Q: The target is the transcription antitermination protein NusB from Alphaproteobacteria.

Target sequence: MTGAAGTFGAASTKSTPAGRRRSAARLAAVQALYEMDMAGAEADEVLEEFLQMRWRHGAAHDDASGPAPRGGDDTPDGGAMTEPDNEFLGDLVHGVSTRRQELDGLIAQALSGERTVDRLETLLRVILRGGAYELSAKPDVPAAVVITEYLDVAHAFFDDKGVSLVNGVLDHLARNLRAGEF

Starting nanobody, numbered sequentially: QLQLVESGGGLVQAGGSLRLSCTASGRTGIMGWFRQGPGKEREFVASIIWNFDYTYYADSVKGRFTISRDNAKNTLYLQMNSLKSEDTAVYYCAKAGEGFFPFDGRYEEGFVVWGKGTRVTVSS

Here is the predicted structure of the unmutated complex.
């Protein structure tokens, strides 16, 4: 039942425009939540700046003068860079922010030994909150997809140890929150 | 240990184009291009969050330069078009350290592995 998780998530999630926009939204949400933790900013303020400023900076070829980018992932499309799904981005940032204590409690239950949420690196904590939120609040997204997506985010910032921690915590949470999928 | 090897620099006429390459010997993560012109401080050019193909540019190069990557070759690229004499510099490839998230991908202090650089000279 759960073996499909690792097989499903890799190529097919990012092979469609909608899937790429949702993956980009998860990365943007982690950026926004990290900024909130580091700077003390409010969710609405960070999201507004993200939707107006960071999206524009992430779209490398807004200008028509340069060649279109050619990624190793798939075919070029009309945008120079994949735009985040803004509705999904807003949902992630607000959802995590509203439920922070609940999500940290779930994460704490999955941490082994003497580790606590407060002692995690800030970016690891933020990634885990995003995954925990989707696992608890987004039943329409398979647990395997959630885990793969947040592992992809973790891979952008961490080597094997950080990625393994994210995998272990989210797998534990998925087994508890999504028992029917296992 | 991760190593970064740049290539593709050279002499080019103003208005011309050049493509730089940077081959990484290990995990890429967040990578970027920086440059140091004669008598100037090193400055940010462009960066990419590898797995997401998510890019950032300095204002001075937007619309003229394109950062990209090739997963199969573990290679970062910088396509430089409409080159100006002000683009004359040594160009460095760099990788960000673990757990560092520059808010917009631009901040040099987050980059901890550096190549030796490749020289670009733009003549009038």
């Amino acid at each position: 039942m759960t073996g499909a998780a690792g097989t499903f998530g890799a190529a097919s999630t990012k092979s469609t425009p909608a899937g790429r926009r949702r993956s980009a939204a998860r990365l943007a949400a982690v950026q926004a939540l990290y900024e909130m933790d580091m700077a003390g900013a409010e969710a609405d303020e960070v999201l507004e700046e993200f939707l107006q400023m960071r999206w524009r900076h992430g779209a490398a070829h807004d200008d028509a003068s340069g060649p279109a980018p050619r990624g190793g992932d798939d075919t070029p499309d009309g945008g120079a860079m994949t735009e985040p799904d803004n509705e999904f981005l807003g949902d992630l940032v607000h959802g995590v922010s509203t439920r922070r204590q609940e999500l940290d409690g779930l994460i704490a239950q999955a941490l082994s030994g003497e580790r606590t949420v407060d002692r995690l690196e800030t970016l690891l904590r933020v990634i885990l909150r995003g995954g925990a939120y989707e696992l608890s609040a987004k039943p329409d997204v398979p647990a395997a997809v959630v885990i793969t997506e947040y592992l992809d985010v973790a891979h952008a910032f961490f080597d094997d140890k950080g990625v393994s921690l994210v995998n272990g915590v989210l797998d534990h949470l998925a087994r508890n929150l999504r028992a029917g999928e296992f | 240990q991760l190593q970064l090897v740049e290539s593709g620099g050279g002499l080019v006429q103003a208005g011309g184009s050049l493509r730089l390459s940077c081959t990484a010997s290990g995990r890429t993560g967040i990578m970027g291009w920086f440059r140091q012109g004669p008598g100037k401080e090193r400055e940010f050019v462009a960066s990419i969050i590898w797995n997401f193909d998510y890019t950032y540019y300095a204002d001075s190069v937007k619309g003229r330069f394109t950062i990209s990557r090739d997963n199969a070759k573990n290679t970062l690229y910088l396509q430089m078009n409409s080159l100006k004499s002000e683009d004359t510099a040594v160009y460095y490839c760099a990788k960000a350290g673990e757990g560092f998230f520059p808010f917009d991908g631009r901040y040099e202090e987050g980059f901890v592995v550096w190549g030796k650089g490749t020289r670009v000279t733009v003549s009038s």

A: All structures and outcomes here are computed predictions, untested by experiment.

Q: With the starting nanobody as the reference, does Tyr56Thr/Gly99Ile make it attach better?

A: No, it is predicted to attach far less well. In the reference, binder Tyr56 hydrogen-bonds to target Gln31, and binder Gly99 forms a backbone-to-backbone hydrogen bond with target Phe157. The mutant cannot be placed reliably on the target, and either change could be responsible.

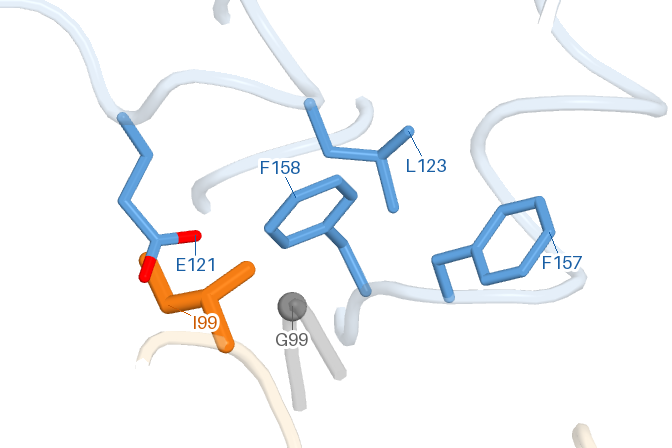
Gly99Ile is overlaid on the reference pose near target Leu123 and Phe157, with the old residue gray, the new side chain orange and target residues blue. Each close-up shows one of several predicted models, with close polar atoms joined by dashes; only those that persist from model to model count as bonds in the text.

Q: Imagine the reference with only Arg27Glu/Gly99Asp. How does its affinity compare?

A: Predicted affinity is much lower. Binder Arg27 normally makes a salt bridge with target Asp159 and a hydrogen bond to the backbone of target His155. No dependable pose emerges for the mutant. New negative charges near Asp159 may be repelled, though losing the glycine could matter just as much.

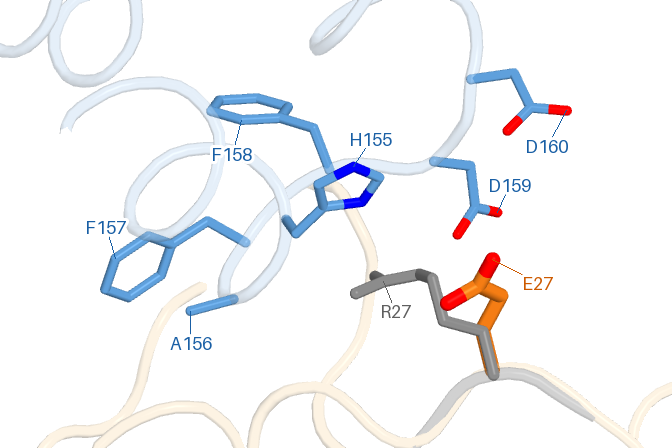
Arg27Glu is overlaid on the reference pose near target His155, Asp159 and Asp160.

Q: Is Gly99Tyr alone a downgrade?

A: Yes, a large predicted downgrade, with no trustworthy pose. Glycine has no side chain and adopts backbone angles that other residues resist. Its close backbone pairing with target Phe157 probably depends on that small size or flexibility.

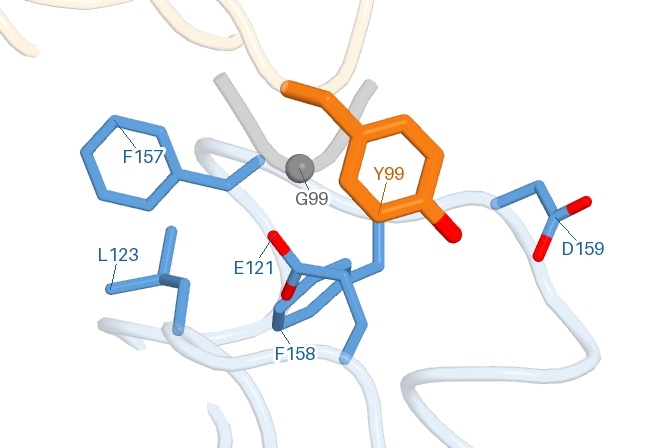
Gly99Tyr is shown with target Glu121, Leu123, Phe157 and Phe158.

Q: Any binding penalty from Tyr56Leu/Asp104Ser?

A: None; it is a predicted bonus, and this mutant becomes the reference. Binder position 56 gives up its hydrogen bond to target Gln31, and position 104 has no stable target contact before or after. The pose shifts, and binder Arg27 stops packing against target Asp159. These contacts don't explain the gain, but the tyrosine's hydrogen bond appears dispensable.

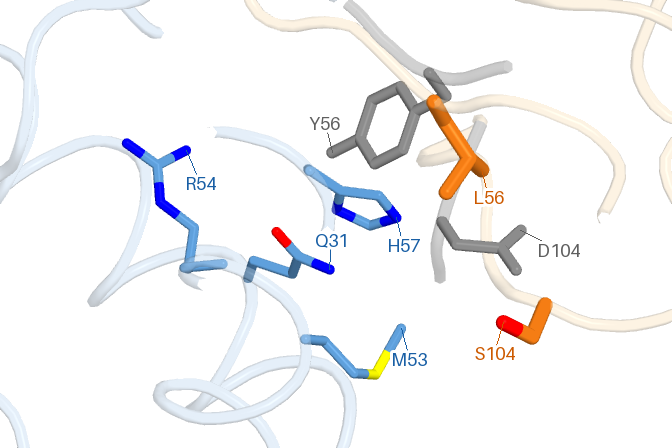
Tyr56Leu/Asp104Ser is shown with target Gln31, Met53, Arg54 and His57.

Q: Is binding lost with Asn51Trp/Phe52Arg?

A: Yes, predicted binding declines sharply. In the reference, binder Asn51 grazes target Asp152, His155 and Ala156, while binder Phe52 rests against the target's helical residues Ser23, Leu27, Asp152 and Val153. The mutant has no reliable placement. Tryptophan may crowd the site, and charged arginine may suit the leucine and valine poorly.

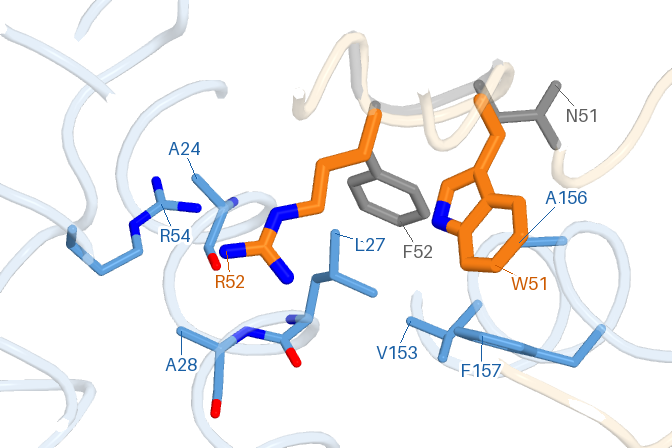
Asn51Trp/Phe52Arg is overlaid on the reference pose near target Leu27, Val153 and Ala156.

Q: Is Asn51Ala worse at binding than the reference?

A: Yes, it is predicted to be far worse. The binder shifts, and asparagine's light contacts give way to alanine's faint ones with target Lys14 and Asp152. In the starting design, Asn51 hydrogen-bonds to the backbone of target Asp152, so a polar group here may matter more than its sparse contacts suggest.

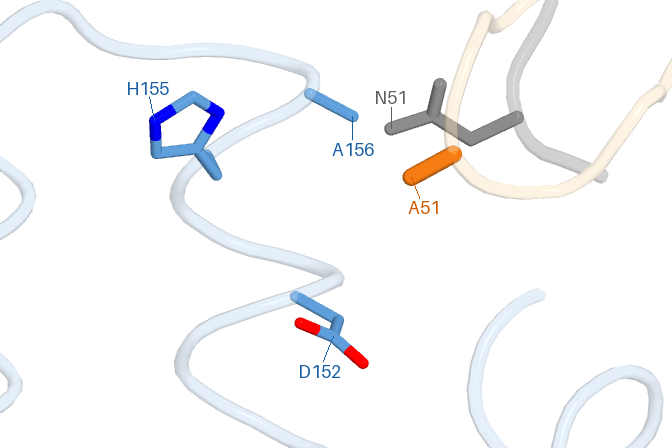
Asn51Ala is shown with target Asp152, His155 and Ala156.

Q: Does the binder attach better after Phe52Tyr/Glu98Pro?

A: No, it is expected to attach far less well. In a shifted pose, binder Tyr52 keeps target Leu27, Asp152 and Val153, loses Ser23 and adds a hydrogen bond to the Val153 backbone. Binder Glu98 lies against the target's loop residues Phe158 and Asp159 and hydrogen-bonds to the latter's backbone, despite their like charges. Proline only skims target Phe157 and Phe158. Losing that hold on the loop is a plausible cause, but the added hydroxyl may also cost something.

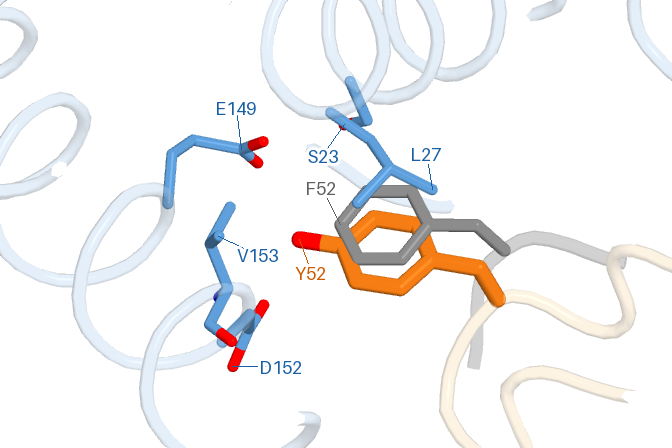
Phe52Tyr is shown with target Ser23, Leu27, Asp152 and Val153.

Q: Suppose the only difference is Asp53Thr/Thr55Leu. How does affinity compare?

A: Computed affinity is roughly unchanged, so the reference stays. Binder Asp53 and Thr55 only brush the target loop around Met81. After a shift, Thr53 packs against target Pro76 and Met81 and hydrogen-bonds to Thr82, while binder Leu55 remains peripheral. Binder Ser68 and Arg69 also gain hydrogen bonds to target Asp73 and Asp74, respectively. Ordering a loop and displacing its water may cost as much as these contacts return.

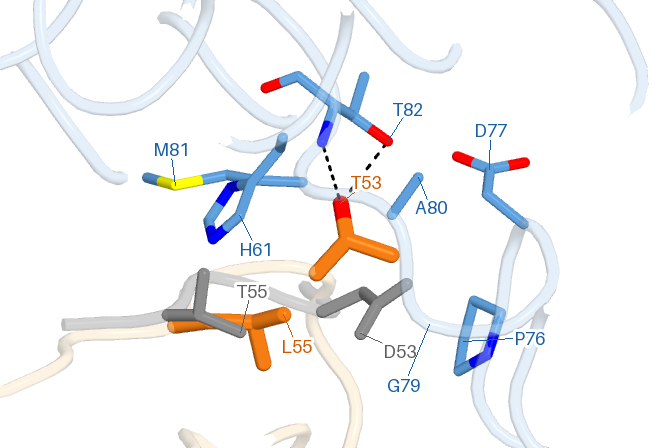
Asp53Thr/Thr55Leu is shown with target Pro76, Met81 and Thr82.

Q: Should Asn51His/Phe101Val count as a downgrade?

A: Yes, a predicted downgrade. Binder Phe101 lies across a largely hydrophobic patch of target Leu27, Val30, Gln31, Tyr34, Leu123 and Phe157. Valine no longer reaches Leu27 or Val30, and binder His51 makes only light contact. As the pose moves, binder Phe103 trades target Tyr34 for Phe50 and Met53. Reduced packing at 101 or extra bulk at 51 could explain the loss.

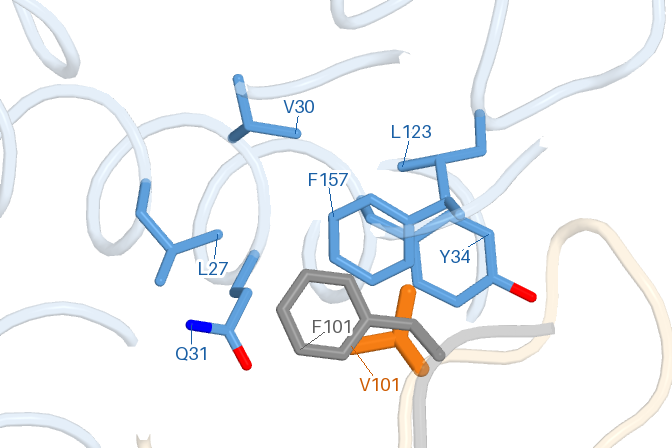
Phe101Val is shown with target Leu27, Val30, Gln31, Tyr34, Leu123 and Phe157.

Q: Any penalty from Gly99Ile by itself?

A: Yes, a heavy predicted penalty. The reference's backbone pairing with target Phe157 gives way to an uncertain pose. Isoleucine and tyrosine now both fail on their own, which supports a need for glycine at this position.

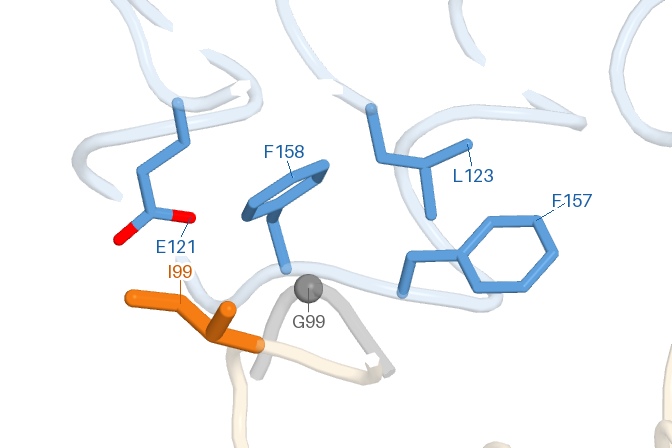
Gly99Ile is overlaid on the reference pose near target Glu121, Leu123, Phe157 and Phe158.

Q: Is binding lost with Gly29Val?

A: Yes, modelled binding falls steeply. Binder Gly29 just reaches target Ala156, whereas valine presses against it and the pose moves. The branched side chain may push the binder out of position or strain its loop, outweighing the added contact.

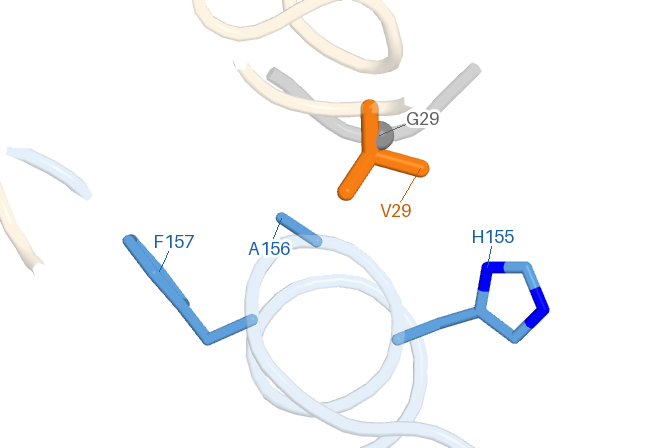
Gly29Val is shown with target His155, Ala156 and Phe157.

Q: Is Phe101Ile/Phe103Met worse at binding?

A: No, it is predicted to be better, and it becomes the reference. Binder Ile101 keeps target Gln31, Tyr34, Leu123 and Phe157 but releases Leu27 and Val30. Binder Met103 keeps target Glu35 but loses Tyr34. The pose shifts, and two aliphatic side chains may settle more easily than two rigid rings, though neither change can be credited alone. Valine at 101 reaches the same target residues as isoleucine, so those lost contacts alone don't explain the earlier downgrade.

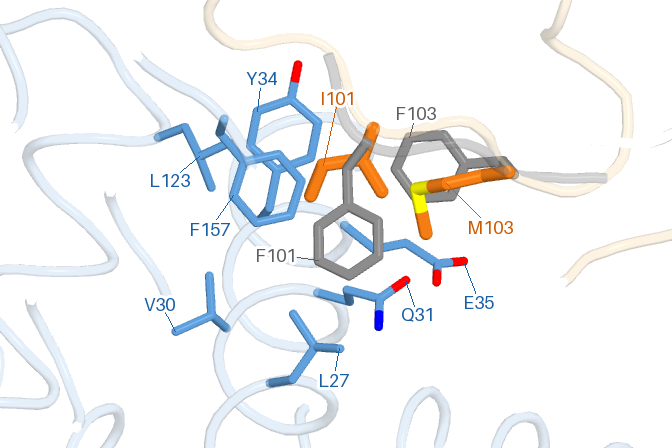
Phe101Ile/Phe103Met is shown with target Gln31, Tyr34, Glu35, Leu123 and Phe157.

Q: Does Asp53Gly/Met103Phe make the binder attach better?

A: No, it is predicted to attach less well. Binder Phe103 regains target Tyr34 alongside Glu35, while binder Gly53 loses aspartate's faint contacts with target Asp77, Gly78 and Met81. In the altered pose, binder Tyr54 moves from target Leu27 to Gln31. This fits a preference for methionine at 103, but glycine might instead loosen the binder loop carrying Phe52 and Tyr54.

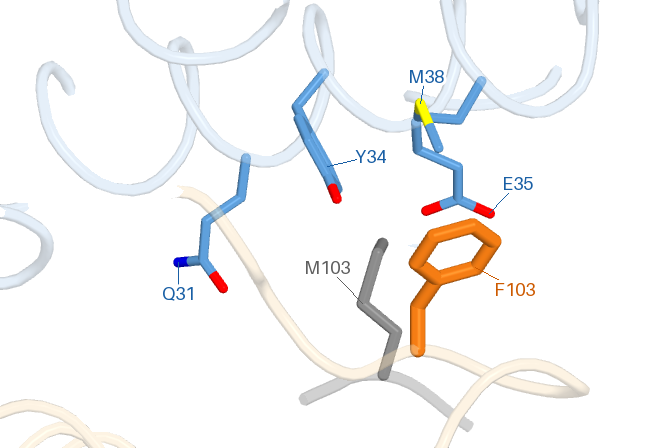
Met103Phe is shown with target Gln31, Tyr34, Glu35 and Met38.

Q: Picture the reference with Asn51Trp/Asp53Gln. What happens to affinity?

A: Predicted affinity is far lower. In this reference, binder Asn51 hydrogen-bonds to the backbone of target Asp152 and sits against Ala156, while binder Asp53 is marginal. Neither mutant containing Trp51 yields a credible pose, which points to crowding there, although both carry a second change.

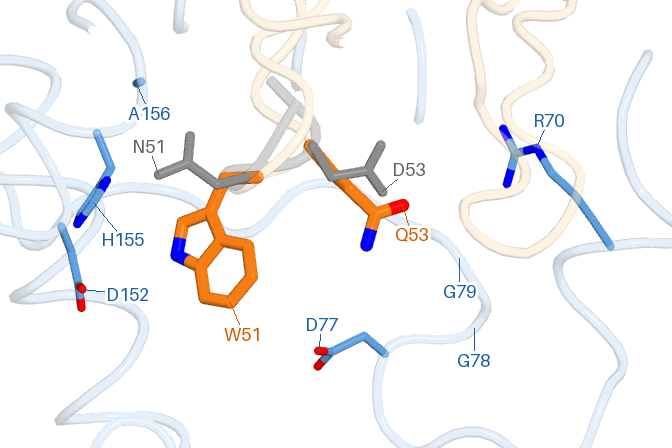
Asn51Trp/Asp53Gln is shown with target Asp77, Gly78, Asp152 and Ala156.

Q: Is Ile30Val a downgrade?

A: No, it is a predicted upgrade and the new reference. Both side chains pack against target Phe157, so the contacts give no clear reason. Valine stays hydrophobic and branched with one less carbon, perhaps allowing a closer fit as the pose adjusts.

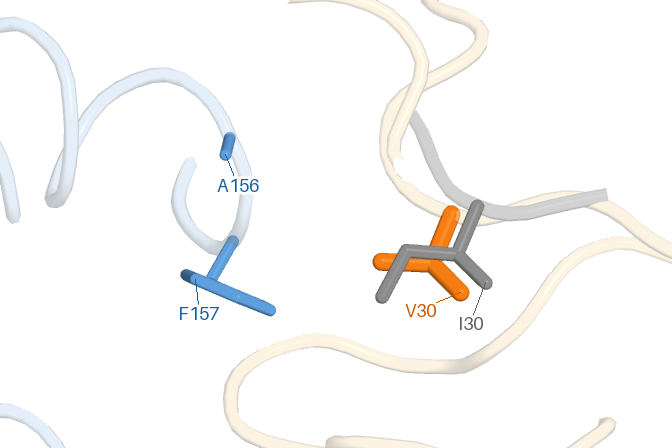
Ile30Val is shown with target Ala156 and Phe157.

Q: Any binding penalty from Asn51Ser?

A: None; the prediction is a bonus, and serine joins the reference. Binder Asn51 rests against target Ala156, while serine, in a shifted pose, only brushes Asp152 and Ala156. The contacts don't account for the gain. Since alanine fares so badly, albeit in an earlier reference, the position seems to favor polarity as well as small size.

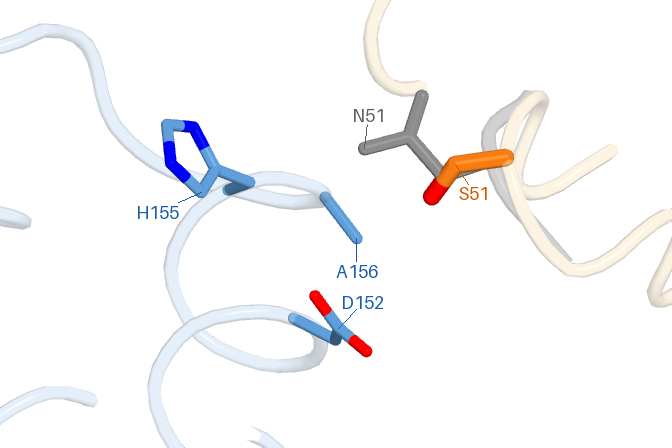
Asn51Ser is shown with target Asp152, His155 and Ala156.

Q: Is binding lost with Phe52Met?

A: Yes, predicted binding drops greatly. Methionine keeps target Leu27, Val153 and Ala156 but loses Asp152. The pose shifts, and a new hydrogen bond from binder Tyr54 to target Gln31 does not compensate. A flat, nonpolar ring probably fills this helical surface better than a flexible chain.

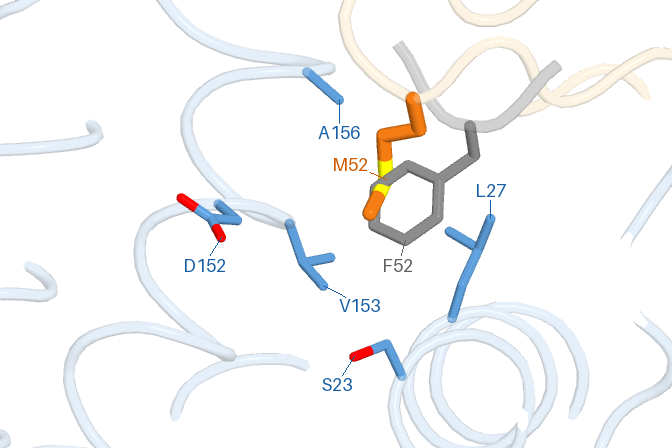
Phe52Met is shown with target Leu27, Asp152, Val153 and Ala156.

Q: Which design is best overall?

A: The one carrying Ile30Val/Asn51Ser/Tyr56Leu/Phe101Ile/Phe103Met/Asp104Ser. It is predicted to bind far better than the start, with a confidently modelled interface.

Its sequence: QLQLVESGGGLVQAGGSLRLSCTASGRTGVMGWFRQGPGKEREFVASIIWSFDYTLYADSVKGRFTISRDNAKNTLYLQMNSLKSEDTAVYYCAKAGEGFIPMSGRYEEGFVVWGKGTRVTVSS

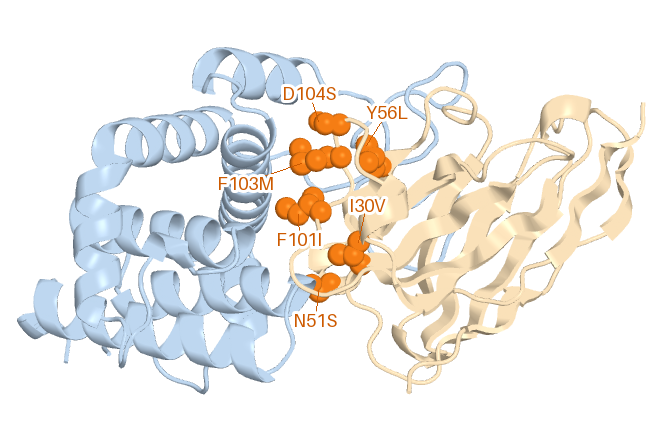
The final complex shows the target in pale blue and the binder in pale orange, with side chains that differ from the start as orange spheres.

Q: What does this target want from a binder?

A: The predictions favor closely fitted hydrophobic side chains around target Phe157 and Leu27. Binder Val30, Ile49 and Ile101 all meet Phe157, while binder Ile49, Phe52 and Tyr54 cover Leu27. Position 52 favors phenylalanine and position 30 the smaller valine. Ile101 and Met103 are favored as a pair, with the methionine reaching target Gln31, Glu35 and Phe50 in the final design.

Hydrogen bonds to the target backbone border that core: binder Gly99 to Phe157, binder Arg27 to Phe158 and binder Glu98 to Asp159. The case for keeping Gly99 is strongest, because the other two are never changed alone. Binder position 51 favors a small polar residue. Binder Leu56 and Ser104 are favored together, and the serine ends up hydrogen-bonded to target Glu35.

The predictions argue against bulk at binder glycines 29 and 99, alanine at 51 and methionine at 52. With less certainty, they also disfavor large rings at 51, a negative charge at 27 and proline at 98. Extra contacts with the target loop around Met81 bring no predicted gain, so fit at the core appears to matter more than a wider interface.